Student: The binder covers a surface of the putative lipoprotein MAB_4074c from Mycobacteroides abscessus, made of strands rich in glycine and other small residues, with loops alongside.

The target sequence is: CSNDKPAGAAQVSSGSNAEVKVDGKDLAGLDLKSVTCVKQGGNINVASAAINGQQGLGVVMTDEATPKVTSLGLVYDGAALAVSEGMGAKVGSADVKVDGKTYTITGEASGADVKNPMAGMITKPFTIKVSCG

The starting design, a 79-residue minibinder, is: GKYGVIYRIIKIFVRILGPELSEDEIEEVAEEAFEEFLRRNGLEDPEEEEYLDFENDDEVIYILYAAAMVAKEVLRRRN

Folding the sequences together gives this model.
């Protein structure tokens, strides 16, 4: 086995059996057939876009036996919600459970209504389930 | 750090809103959007990072809104 991987090389697979719920409701308009999983640089990236490119989902997590979410985004219905954590700062939270090729990502995402940011911070529980591979 | 958290938020929004971009293009756009975020908010001086308060809901709301807006703006400029 090679002990080197080329820079920029990516392992791309289709996501299948995708389910995305926010606040207990399936996201309408999200194109679950367009979900992709990209493994690159020690990370797994899961992404999907809504029809018209106005809604979507993105997850970056470590490519480990127990993945950790480094960032997550949900854009839907005029809102932009995120999970991100770094030293000294945290927005939202997420945990990942892995069963074979299936990732179940749960947590709470925080964000703003982009059309009306004065309405206050939005925090919503979410569940994302996807099979990569 | 705190700038890293903001950068990752911008990057994930770029990924979502620009689904046809390659990984290299996403990095390029995210870096451009992050620099614009810093410029628009007077945060170009690294010393300003420590004054960001992620426990202040009003600041977090603004950061999330501003991150989404710069991601959209930079993507619009390129398309």
């Amino acid at each position: 086995c090679s002990n080197d991987k080329p820079a920029g090389a990516a392992q791309v697979s289709s996501g299948s059996n995708a389910e995305v719920k926010v606040d207990g409701k399936d996201l309408a308009g999200l194109d679950l057939k367009s979900v992709t999983c990209v493994k690159q640089g020690g990370n797994i990236n899961v992404a999907s876009a809504a029809i018209n490119g106005q809604q979507g989902l993105g997850v970056v997590m470590t490519d480990e036996a127990t993945p950790k979410v480094t960032s997550l985004g949900l854009v839907y219905d005029g809102a932009a919600l995120a999970v991100s954590e770094g030293m000294g700062a945290k927005v939202g939270s997420a945990d990942v459970k892995v069963d074979g090729k299936t990732y179940t990502i749960t947590g709470e995402a925080s964000g703003a209504d982009v059309k009306n940011p004065m309405a206050g911070m939005i925090t919503k529980p979410f569940t994302i389930k996807v099979s990569c591979g | 750090g705190k700038y890293g958290v903001i950068y990752r938020i911008i990057k994930i929004f770029v990924r979502i809103l620009g689904p046809e971009l390659s990984e290299d293009e996403i990095e390029e756009v995210a870096e451009e959007a992050f620099e614009e975020f810093l410029r628009r908010n007077g945060l170009e001086d690294p010393e300003e990072e420590e004054y960001l308060d992620f426990e202040n809901d009003d600041e977090v709301i603004y950061i999330l809104y501003a991150a989404a807006m710069v991601a959209k703006e930079v993507l619009r400029r390129r398309n």

How do they fit together?

Tutor: Binder helix 1 lays V5, I9, I12, F13 and I16 across the strands, while helix 4 reaches target V114, P117, G120 and M121. All structures and effects on binding here are a model's predictions, plausible guesses rather than measurements.

Student: What does I61A in helix 4 do?

Tutor: It ranks higher than the start and becomes the running best. Alanine touches target G120 and M121 just as isoleucine does, although binder L64 loses contact with target S110. Perhaps a methyl group fits this loop more comfortably than a branched side chain.

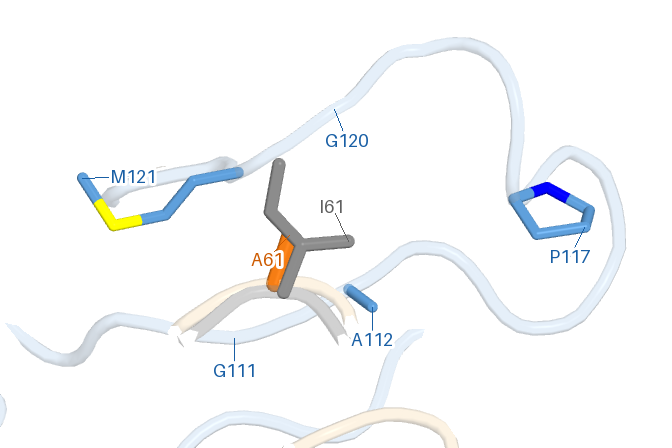
I61A beside target P117, G120 and M121, with the old side chain gray, the new one orange and target residues blue. Dashes in these pictures mark polar contacts in a single prediction; the text goes by what most predictions agree on, which may be fewer bonds.

Student: And I16W in helix 1?

Tutor: That ranks far lower than the running best. Isoleucine lies over target G56, L57, G58, G73 and V75, where the glycines leave backbone exposed for close packing. Of these, tryptophan keeps only V75, reaching instead toward target Q54, Q55, G78, A80 and V114 as the binder shifts. The ring is probably too large for the original site.

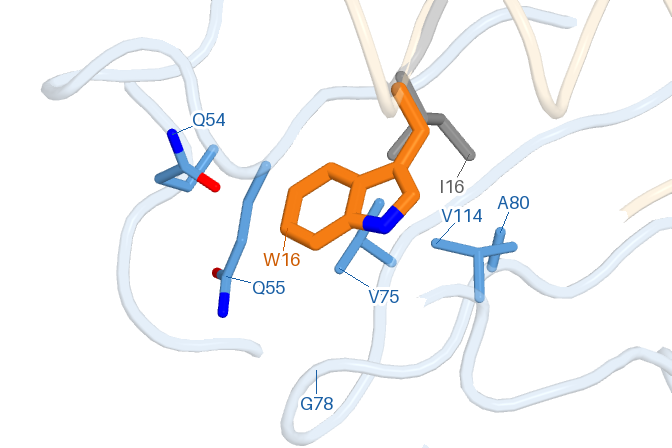
I16W with target Q54, Q55, V75 and V114, the old binder laid onto the new pose.

Student: How about V5Y with R15S, both in helix 1?

Tutor: The pair comes out far behind in the prediction. Binder V5 normally makes a backbone hydrogen bond to target S84 and nestles against E85, G86 and A89, while binder R15 only grazes target N45. The variant cannot be placed reliably, so its contacts explain nothing. Crowding by tyrosine is plausible, but neither edit is isolated.

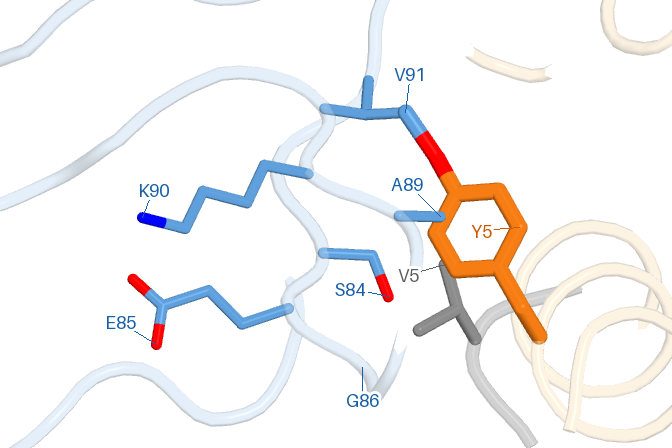
V5Y near target S84, E85, G86 and A89.

Student: What about K2Q with R8Y in the same helix?

Tutor: This ranks far worse. In the running best, K2 rests on target G88 and A89, and R8 hydrogen-bonds to the backbone of target E85. The edits remove two long, positively charged side chains, but the resulting arrangement is too uncertain to show which matters.

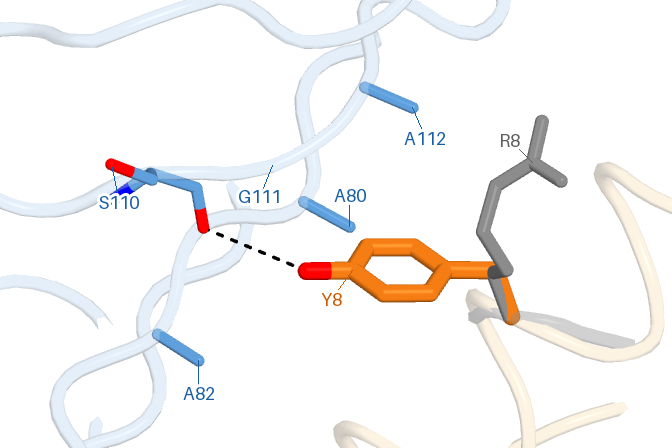
R8Y with target A80, A82 and S110, the old binder superimposed on the new pose.

Student: What happens with D58N and A68Y in helix 4?

Tutor: They rank far higher, and both join I61A in the running best. Alanine 68 hardly reaches target A80 and V114, whereas tyrosine packs against both and adds V75. Binder N58 just brushes target G120, where aspartate has no stable contact. Binder I9 and F13 lose target V91 and A82, respectively. The ring covering a hydrophobic patch is the likelier explanation, though removing the charge may contribute.

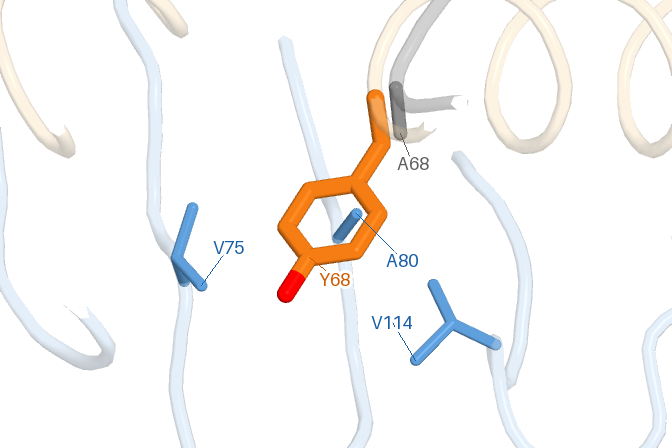
A68Y with target V75, A80 and V114.

Student: How does A61S compare?

Tutor: It is predicted to be neutral, so alanine stays. Serine keeps the contacts with target G120 and M121 and adds hydrogen bonds to the backbone of P117 and G120. Those bonds may merely repay the cost of taking a hydroxyl out of water.

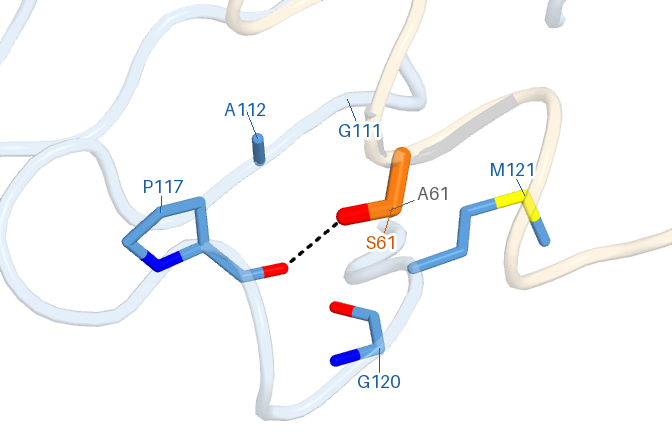
A61S beside target P117, G120 and M121.

Student: And Y51A in helix 3 with D57P in helix 4?

Tutor: The variant ranks about the same and is not kept. Neither residue at binder position 51 holds a contact with the target, and proline 57 leans on target M121 as aspartate does. That contact apparently needs no negative charge.

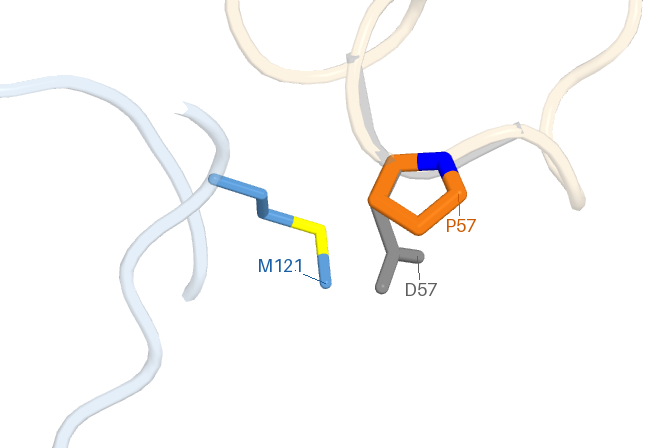
D57P next to target M121.

Student: What do R8L and Y68L do together?

Tutor: They are predicted to be strongly deleterious. Binder position 8 trades its hydrogen bond to target E85 for a backbone bond to target S71. Leucine 68 still meets target A80 and V114 but falls short of V75, and binder F13 loses target L81. Losing the ring's reach may matter, though the two effects cannot be separated.

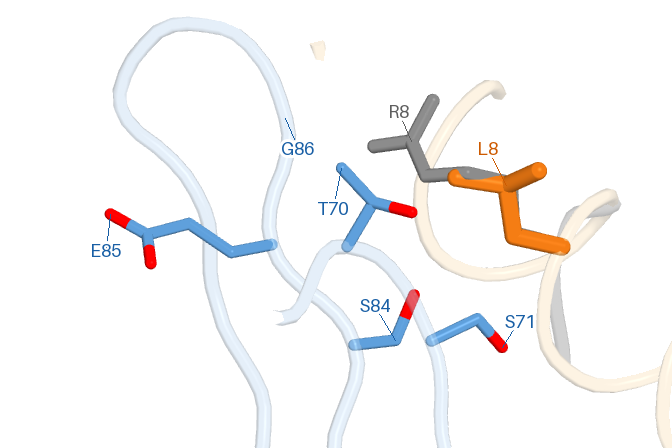
R8L among target T70, S71, S84 and E85.

Student: What about I12M in helix 1 with D57E?

Tutor: That ranks far lower. Methionine keeps target L72 and G73 but exchanges G58 for S71, while the longer glutamate reaches target K90 as well as M121. The binder shifts, its K2 leaves target G88 and A89, and its V5 loses the bond to target S84. This variant alone cannot show which edit is responsible.

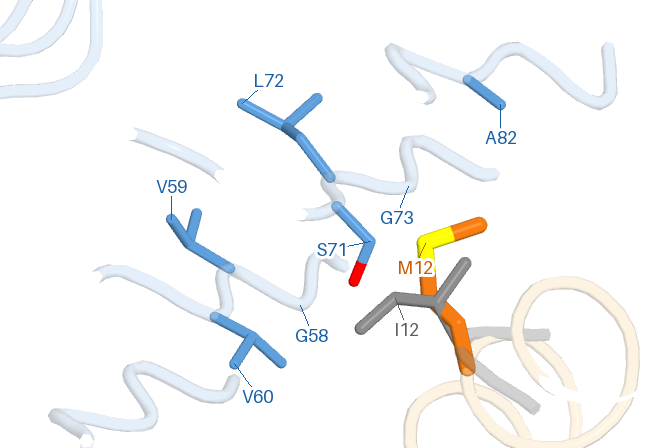
I12M with target G58, S71, L72 and G73.

Student: How does L64W in helix 4 fare?

Tutor: It comes out far behind in the prediction. Leucine touches target G111, and tryptophan adds A82, V91 and a hydrogen bond to the S110 backbone. Yet binder K2 loses its packing and V5 its bond to target S84. Extra bulk under helix 4 may dislodge the start of helix 1.

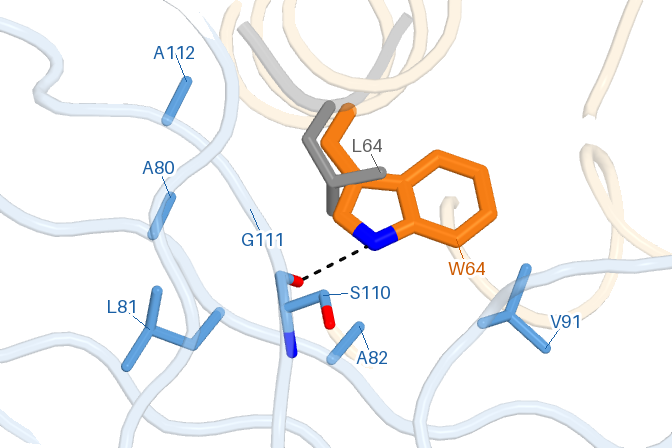
L64W amid target A82, V91, S110 and G111.

Student: And the helix 1 neighbours I16Y and L17N?

Tutor: Together they rank far worse. Tyrosine hydrogen-bonds to the backbone of target Q55 and G56 but gives up G58 and G73. Asparagine loses leucine's contact with target Q54 and only skims A50 and G53. Binder F13 also comes off target V75, A80 and L81, so the new bonds seem a poor trade for nonpolar packing.

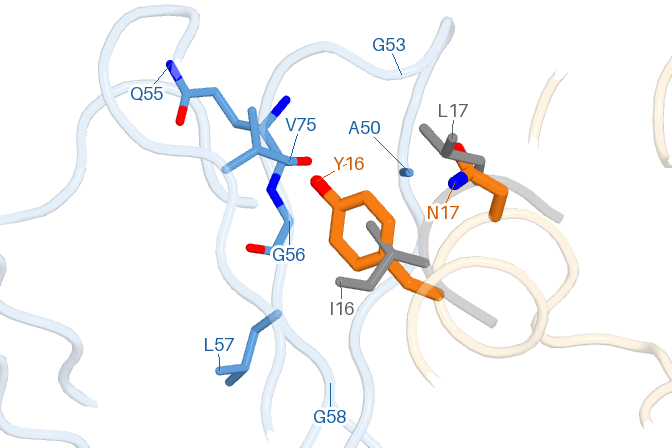
I16Y and L17N with target A50, G53, Q55, G56 and V75.

Student: What does I16V do?

Tutor: It ranks far lower, despite removing just one carbon. Valine retains target G56, L57, G73 and V75 but misses G58, and binder K2's packing and V5's hydrogen bond disappear again. Since larger rings also fare poorly here, the site appears closely matched to isoleucine.

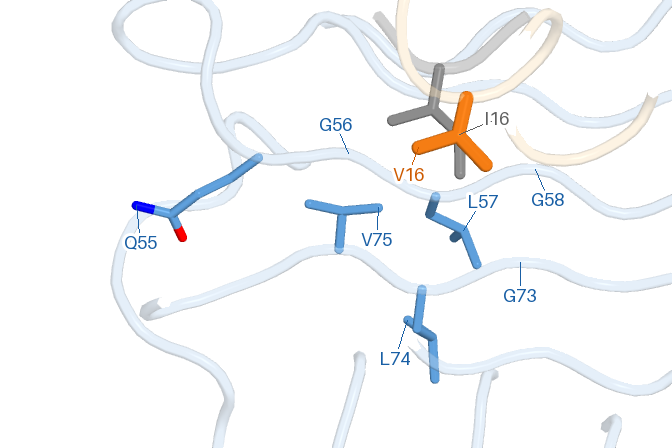
I16V over target G56, L57, G58, G73 and V75.

Student: How about L64Q?

Tutor: It is predicted to be strongly deleterious. Glutamine leaves target G111 and hydrogen-bonds to the backbone of A82 and S110, while binder K2 and V5 suffer the same losses as with tryptophan. Local hydrogen bonds apparently do not compensate for disturbing helix 1.

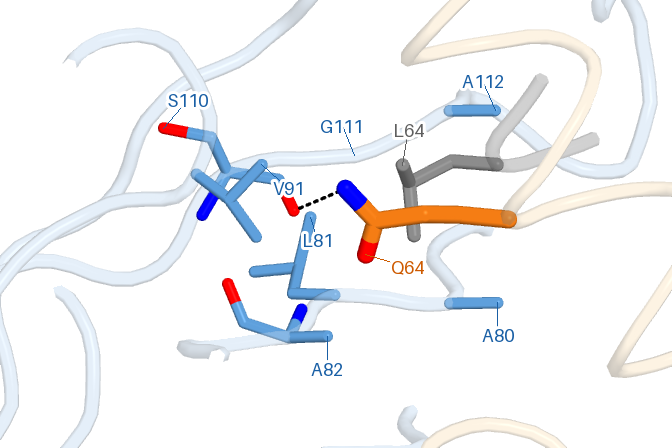
L64Q with target A82, S110 and G111.

Student: What about G1S at the binder's N-terminus, with R8N?

Tutor: The pair comes out level in the prediction and is not carried forward. Serine, like glycine, scarcely meets target G86 and M87. Asparagine loses the bond to target E85 and only brushes T70, S71 and S84. That bond seems dispensable, although new contacts, such as binder V60 with target V91, may compensate.

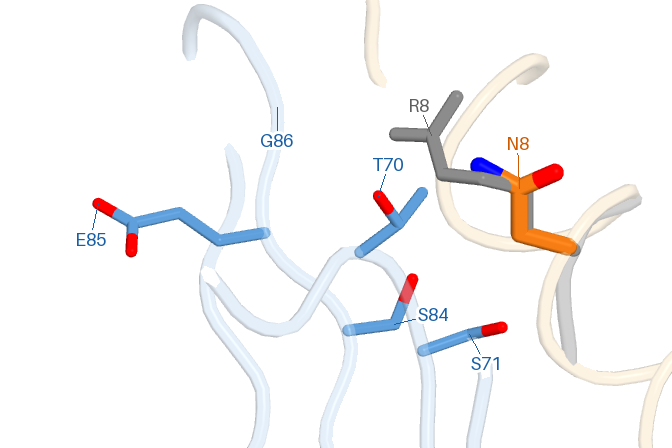
R8N near target T70, S71, S84 and E85.

Student: And I12T?

Tutor: It ranks lower. Threonine stays on target G58 and L72 and hydrogen-bonds to S71, but loses G73. Elsewhere, binder K11 gains a salt bridge with target D4, while binder R15 approaches the like-charged target K5. A smaller, polar side chain probably covers these strands less well.

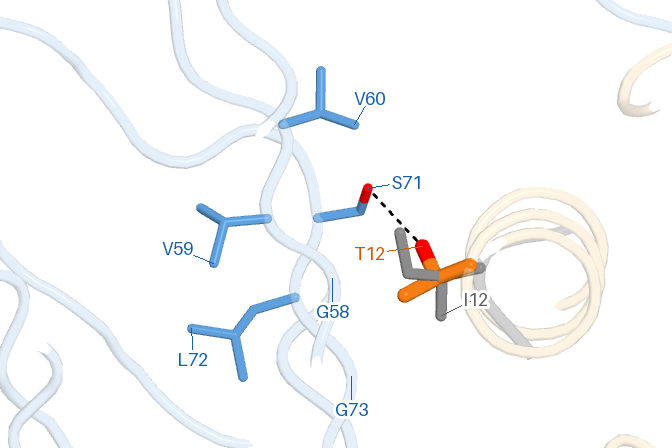
I12T beside target G58, S71, L72 and G73.

Student: What does I12M do alone?

Tutor: It is predicted to be neutral, so the running best stands. Flexible, nonpolar methionine keeps target G58, L72 and G73 and adds V59 and S71. This suggests that the earlier setback with D57E comes from the glutamate, or from the combination.

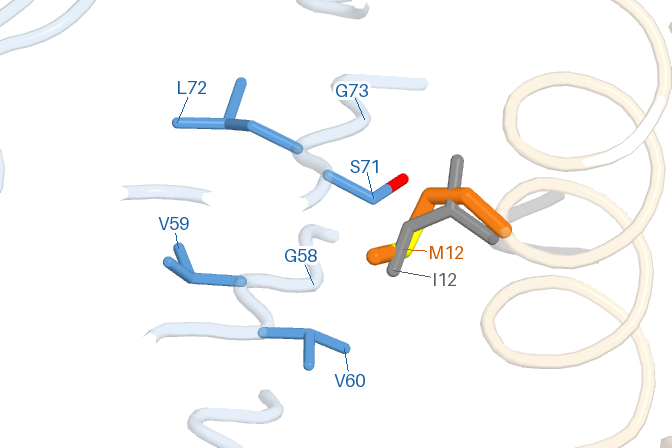
I12M over target G58, V59, S71, L72 and G73.

Student: How do V5I and Y68F compare with the running best?

Tutor: They come out far behind in the prediction. Phenylalanine preserves tyrosine's contacts with target V75, A80 and V114. Isoleucine 5, however, loses target S84, E85 and A89 and sits on G86 and M87 as the binder moves. That points toward crowding at position 5, though a role for the missing hydroxyl cannot be excluded.

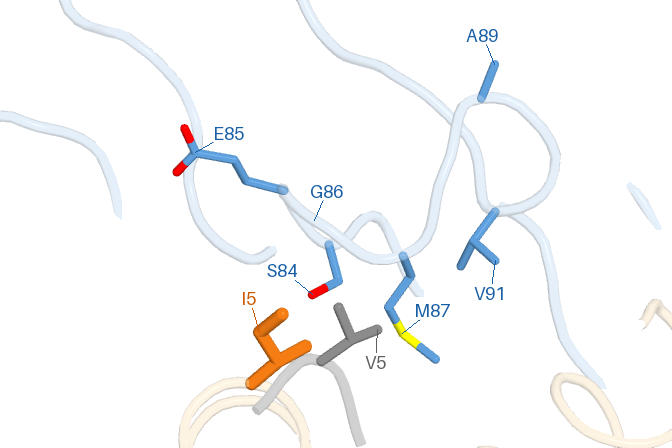
V5I with target S84, E85, G86, M87 and A89.

Student: And I12M with L64V?

Tutor: This ranks higher and becomes the running best. Methionine spreads across target G58, V59, V60, S71, L72 and G73. Valine keeps target G111 and adds L81, while binder I9 and V60 both gain target V91. Because I12M alone is neutral, the gain probably depends on L64V, at least alongside methionine. A compact side chain may let both helices settle better.

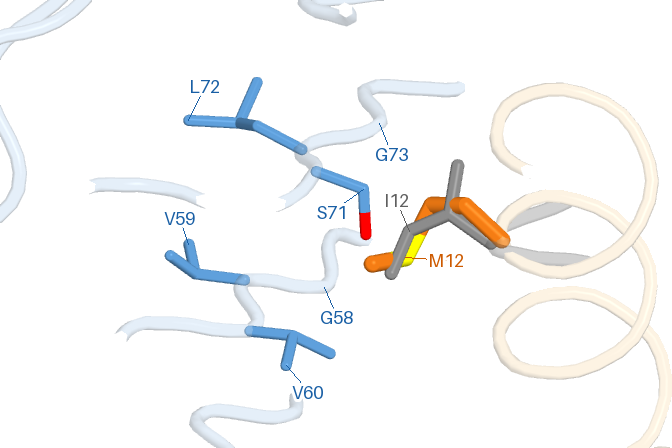
I12M against target G58, V59, V60, S71, L72 and G73.

Student: Which design is best overall?

Tutor: That variant, carrying I12M, D58N, I61A, L64V and A68Y. It ranks far higher than the start, and its interface is confidently predicted.

Its sequence is: GKYGVIYRIIKMFVRILGPELSEDEIEEVAEEAFEEFLRRNGLEDPEEEEYLDFENDNEVAYIVYAAYMVAKEVLRRRN

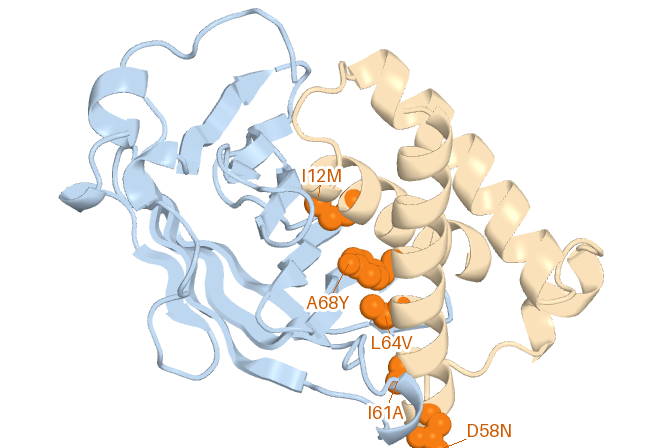
The whole final complex, with the target pale blue, the binder pale orange and side chains that differ from the start as orange spheres.

Student: So what does this target want from a binder?

Tutor: The predictions favor closely sized nonpolar side chains over its glycine-rich strands. On binder helix 1, that means valine at 5, isoleucine or methionine at 12 and isoleucine at 16, with I9 and F13 packing alongside. On helix 4, they favor alanine or serine at 61, a compact hydrophobic residue at 64 and, probably, tyrosine at 68 to span target V75, A80 and V114. Binder position 8 tolerates asparagine and 57 tolerates proline, at least in the pairs tried.

They disfavor rings or a shorter chain at 16, threonine at 12, tryptophan or glutamine at 64, and probably extra bulk at 5 or glutamate at 57. Added hydrogen bonds bring no predicted benefit in these variants, and many of the lowest-ranking ones lose binder K2's packing and V5's backbone bond to target S84, so those contacts appear worth preserving.